User: What is the target, and where does the nanobody sit on it?

Advisor: It is a Reichenbachiella protein annotated as viral A-type inclusion protein, possibly just one domain of it. The site is a helical surface with exposed hydrophobic side chains and some acidic ones. All structures here, and every gain, loss or neutral effect, are computed estimates rather than measurements.

User: The target sequence is: MKMKNVAIVLIVLSACNTPKPEAVSVEFNDLKAEVITIHDEAMAEMGTIMRLKKELAAELDSTAIDSTAVVAIEDLEAAHEGMMVWMRGFSDAFTGEELLNGLPEQFDTEEAKAEAEQKLDALKAQEASVKKMNEMIKNSISQAKATLQGK

The starting nanobody is: QVQLQESGGGLEQAGDSLRLSCAASGLTSNILAAGWFRQAPGKEREFVAYISFVSSFTYYTNSVKGRFTISRDNAKNTVYLQMNSLKPEDTAVYYCARSLNLFPIDPAEEYDYWGQGTQVTVSS

The two are predicted to dock like this:
């Protein structure tokens, strides 16, 4: 009976070194997902805005001038333009890499981490503005529907 | 620089299905979205469908909603348009496009790269 190599068993890996992402990056990436969701919901309403504008315009063509319908059309147009303005500002504030992949999970320097905190602050400002823009869209649609129903 | 190649166009009967493909080569890391547009003879190019590469959000012009589906295969750098329940008014040259902006606007000028188009003809 030959025993040739006793396999030494114990590598204790000290390591459940599951690196946790930096807190700033987790917060940025979660907030980015929220902001993009709000934007996508607002963008889904652009077809409704265009349809309601067309329906209101047809009412003007077939009836006497109705100042309520004119105001509703103007408010739909302002909401649409507000969306376009917001999109351009948002696209200018962040890089494609930041939008596709978010912030890095780890930072090599304290300077890079400080820059990440500044990006998170910018994104918080964008959250506030996208919510306001989405509210304008919802209000313009509600007004247009009420105007059409009162006809 | 990115080049887009459409394929899958052809002649179909009303009610049939067709799938268009748009393969990208020369990959840029900043492509954020894709779209399909179409142009019928004597008409302006119109938006058909959009997909976000960030959120998988999709958006369709009203005349194709429920019939057409945009999708992508990231591993193949390819975007698809599945066209079901085809109608004669779907007859057009179909163009794929890619955007450097996450939030492209319906107007074609917001897209940065374009394919050369593929003809779809639907007989009644």

Numbering runs sequentially along each chain, without an antibody scheme. What does the double substitution V54R and N101Q do to the nanobody?

Advisor: This mutant ranks far lower than the parent sequence. In CDR2, V54 rests against target L100, whereas arginine forms a salt bridge with target D40. The pose shifts and binder S55 loses its hydrogen bond to D40, so the new charge pair may displace more than it adds. Position 101 in CDR3 has no stable contact either way.

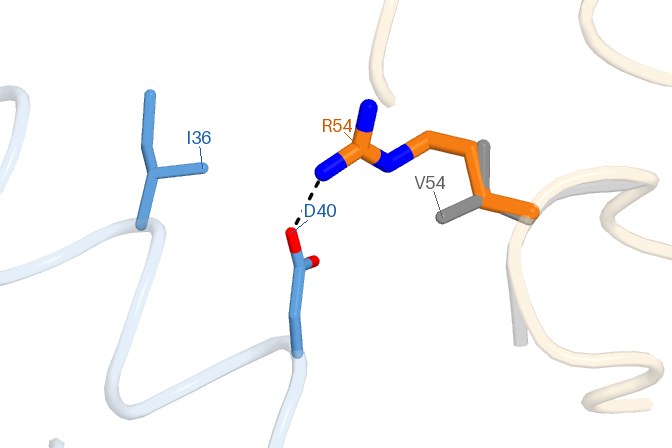
V54R near target I36 and D40, with the old binder laid onto the new pose, the old side chain gray, the new one orange and target residues blue. Each close-up shows one of several predicted models, with close polar atoms joined by dashes; the text follows the consensus of the predictions, so the two can differ.

User: What about L32F in CDR1?

Advisor: The modelled interface deteriorates sharply. Leucine lies against target G96 and L100, while phenylalanine meets L99 and L100. Binder L102 also moves from target I36 to F90, suggesting that the larger ring disturbs neighboring packing.

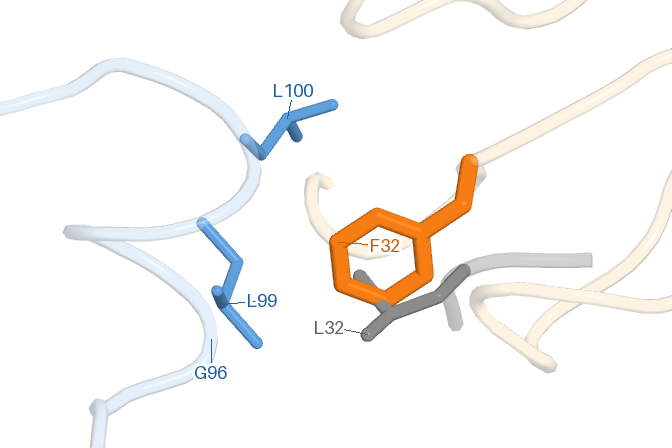
L32F with target G96, L99 and L100.

User: And S55R with F103T?

Advisor: The pair is predicted to be very harmful, and no reliable pose emerges. It removes both the serine that bonds to target D40 and the CDR3 ring that sits against target H39, W86, M87 and F90. Either loss could be responsible.

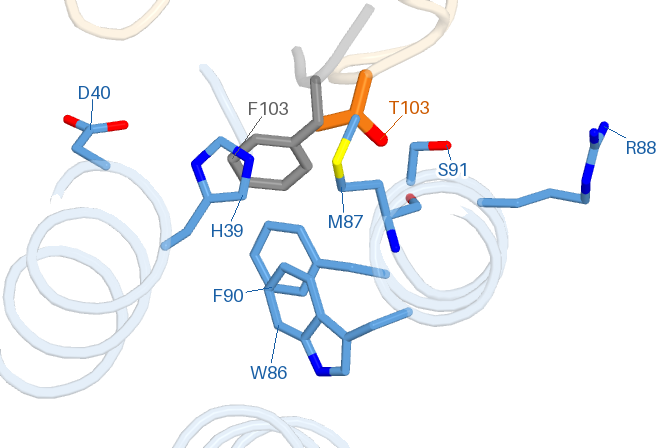
F103T with target residues including H39, W86, M87 and F90.

User: How do S29V and P104A fare?

Advisor: The mutant ranks higher and becomes the parent sequence. S29 in CDR1 only grazes target L100, and neither new residue holds a contact. However, binder N101 gains a hydrogen bond to target S91, so the benefit may come indirectly, through loop shape.

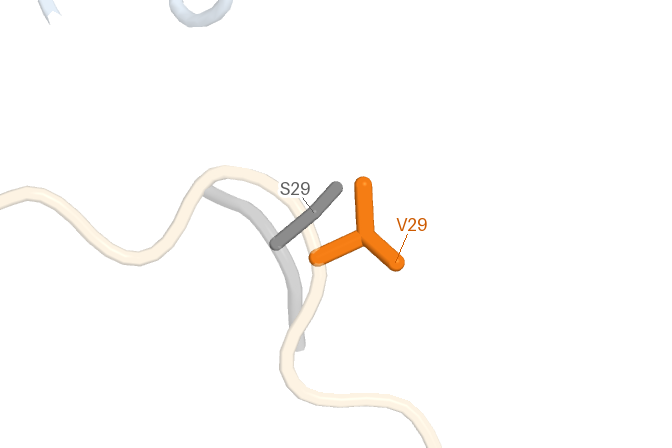
S29V, with no target residue close enough to be drawn.

User: What happens with N30S and I105P?

Advisor: Predicted affinity decreases greatly. N30 in CDR1 touches target G96 and I105 in CDR3 touches target M43, but neither replacement keeps hold. The pose shifts and the bond from binder N101 to target S91 disappears. Proline may constrain the loop, though its effect cannot be separated from the serine's.

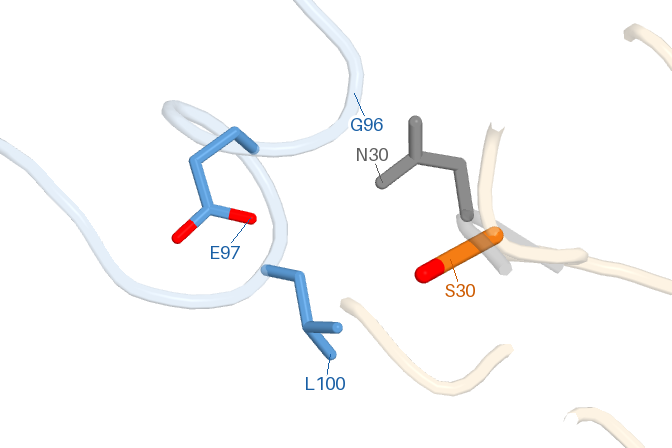
N30S with target G96, E97 and L100.

User: And N30F with F103M?

Advisor: This mutant ranks much lower. F30 reaches target E97 and L100 instead of G96. Methionine at 103 gives up target H39, W86, M87 and F90 for R88, and binder N101 loses its hydrogen bond. A flexible chain may be a poor substitute for a flat ring in this largely aromatic patch.

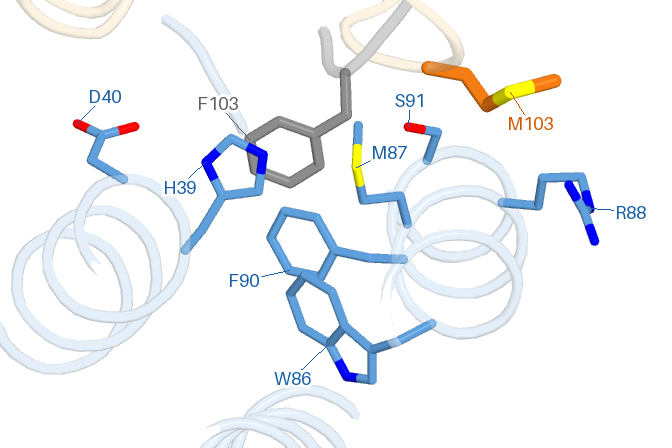
F103M with target residues including H39, W86, M87, R88 and F90.

User: What does P107N do in CDR3?

Advisor: It is predicted to be helpful and joins the parent sequence. Neither proline nor asparagine makes a lasting contact there, so the contacts do not explain the gain. Releasing proline's backbone constraint is one possibility.

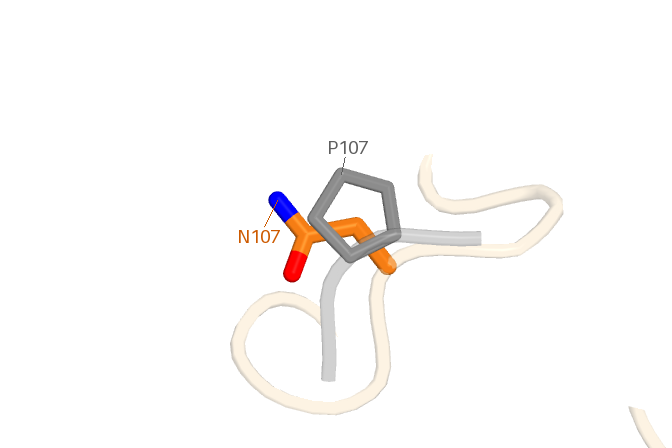
P107N, with no target residue near enough to be shown.

User: How about Y59D with I105V?

Advisor: The modelled interface deteriorates badly. In CDR2, Y59 covers target M43 and M46, and aspartate holds neither. Valine at 105 keeps target M43 but loses M87. Both substitutions withdraw nonpolar surface from methionines, which plausibly accounts for the drop.

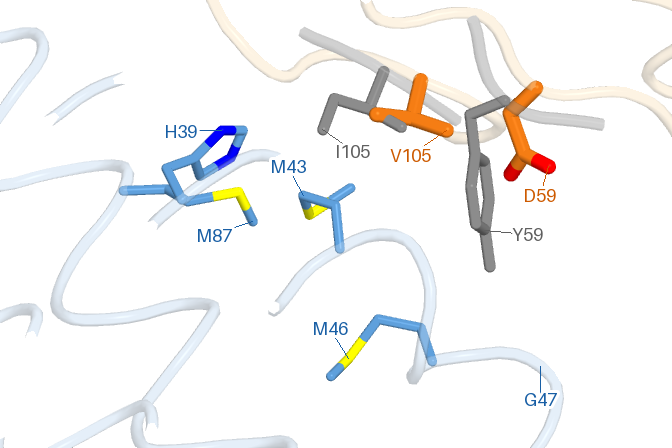
Y59D and I105V with target residues including M43, M46 and M87.

User: What about V54I?

Advisor: Predicted affinity decreases sharply. Isoleucine meets target L99 and L100 just as valine does, but binder L102 loses L99. The extra methyl group may cause crowding, although the contacts say little about why the loss is so large.

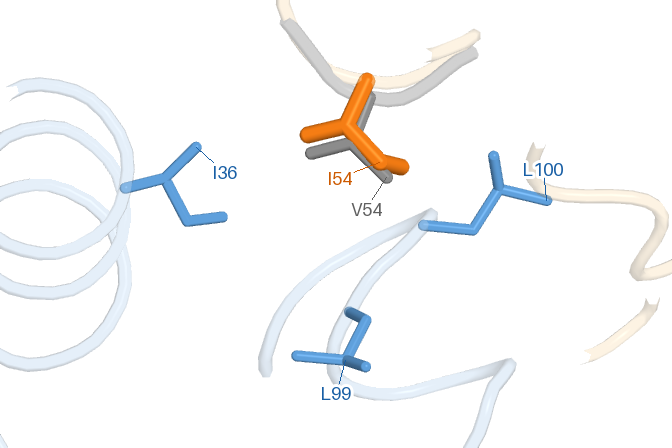
V54I with target I36, L99 and L100.

User: And V54T with F103W?

Advisor: The mutant ranks far lower and has no dependable pose. Threonine puts a hydroxyl where valine meets target L99 and L100, and tryptophan enlarges the ring facing target H39, W86, M87 and F90. This mutant cannot tell the two effects apart.

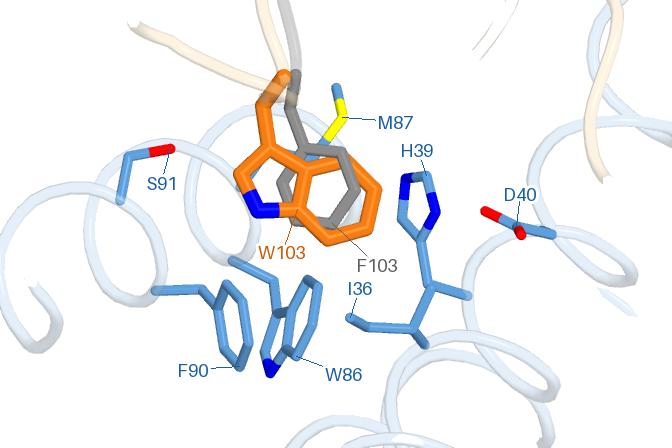
F103W, with the variant laid onto the earlier design's pose, near target residues including H39, W86, M87 and F90.

User: What comes of F57W with F103L?

Advisor: Together they are predicted to be strongly harmful. F57 in CDR2 spans target D40, M43 and A44, while tryptophan keeps only M43. Leucine at 103 retains target M87 and picks up R88, but leaves H39, W86 and F90. The pose shifts and binder Y59 loses its methionines, suggesting that hydrophobicity is not enough without the matching shape.

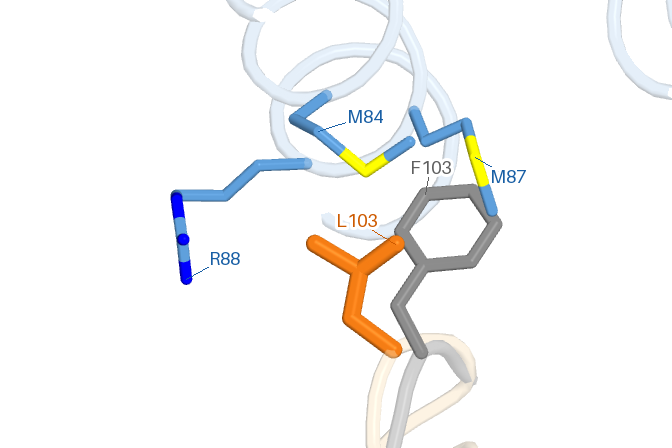
F103L near target M84, M87 and R88, with the old binder laid onto the new pose.

User: What does F103W do alone?

Advisor: The modelled interface deteriorates greatly. Tryptophan touches the same target residues as phenylalanine, but the surrounding contacts suffer: binder Y59 loses M46, I105 loses M87, and N101 loses its bond to S91. The larger ring probably pushes its neighbors out of place.

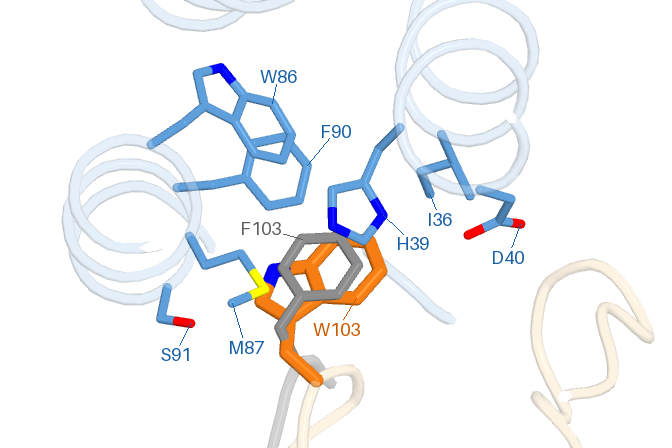
F103W with target residues including H39, W86, M87, F90 and S91.

User: And I31F with F57H?

Advisor: The mutant ranks far below the parent sequence. In CDR1, I31 has no regular partner, and F31 just brushes target L100. The smaller, more polar histidine at 57 keeps target D40 but loses M43 and A44, and binder Y59 loses M46. A new hydrogen bond from binder N30 to target E97 apparently cannot compensate.

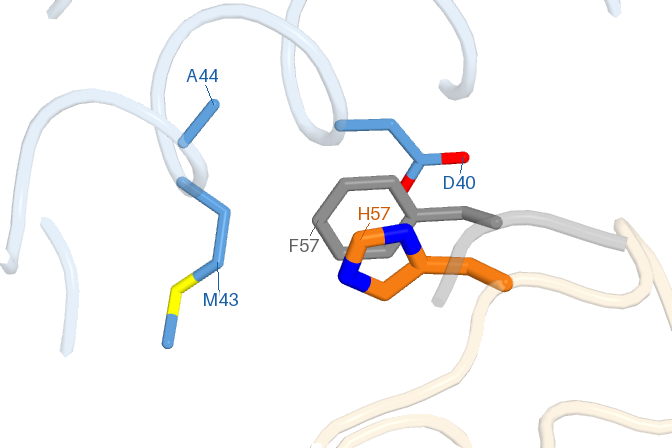
F57H with target D40, M43 and A44.

User: How do S56G and I105T fare?

Advisor: Predicted affinity increases, and both enter the parent sequence. Position 56 in CDR2 has no stable contact before or after, while threonine at 105 preserves the packing on target M43 and M87. Binder N30 gains a hydrogen bond to target E97 and L102 reaches I36, though V54 loses L99. Glycine may relax the loop, but neither substitution can be credited alone.

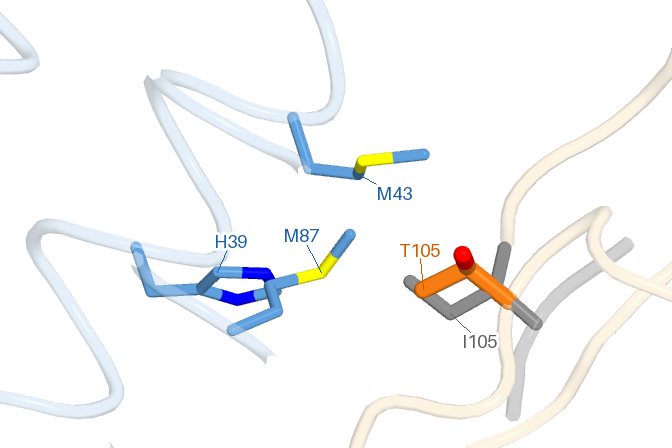
I105T with target H39, M43 and M87.

User: What about F53H with Y59V?

Advisor: This mutant ranks much lower. Position 53 in CDR2 only skims target L100 with either side chain. Valine at 59, like aspartate earlier, loses target M43 and M46, perhaps for lack of reach. Binder F57, L102 and T105 also let go of target A44, I36 and M87, respectively.

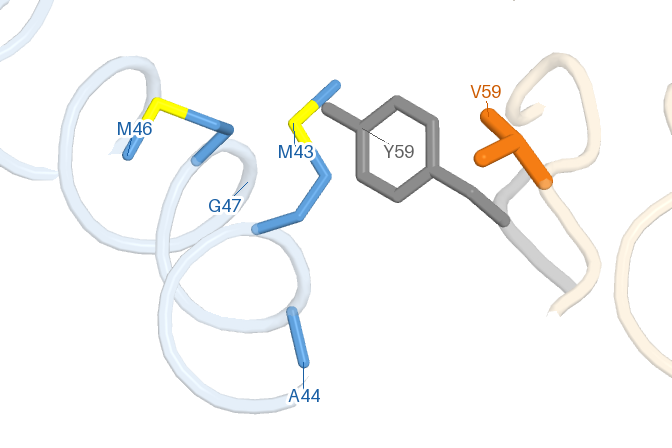
Y59V with target M43, A44, M46 and G47.

User: Which design is best overall?

Advisor: The one carrying S29V, S56G, P104A, I105T and P107N. It ranks far higher than the start, and its interface is predicted with confidence.

Its sequence is: QVQLQESGGGLEQAGDSLRLSCAASGLTVNILAAGWFRQAPGKEREFVAYISFVSGFTYYTNSVKGRFTISRDNAKNTVYLQMNSLKPEDTAVYYCARSLNLFATDNAEEYDYWGQGTQVTVSS

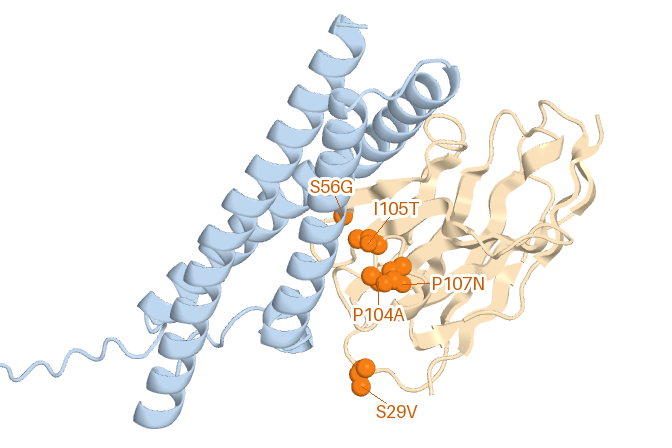
The final complex, with the target pale blue, the binder pale orange and side chains that differ from the start as orange spheres.

User: What does this target want from a binder?

Advisor: The predictions favor closely fitted hydrophobic packing. At its center is binder F103, against target H39, W86, M87 and F90. Aromatic F57 and Y59 cover the surface around target M43, while T105 spans M43 and M87. Aliphatic L32, V54 and L102 pack around target L99 and L100, with L102 also reaching I36. Small polar side chains supply hydrogen bonds: binder S55 to target D40, N30 to E97, and N101 to S91.

The predictions argue against added bulk at binder positions 32, 54 and 103, each of which ranks far lower as a single substitution. Replacing F57 or Y59 also looks unfavorable, though that evidence comes only from double mutants. They favor keeping this core and varying nearby loop positions with little direct contact, including the CDR3 prolines.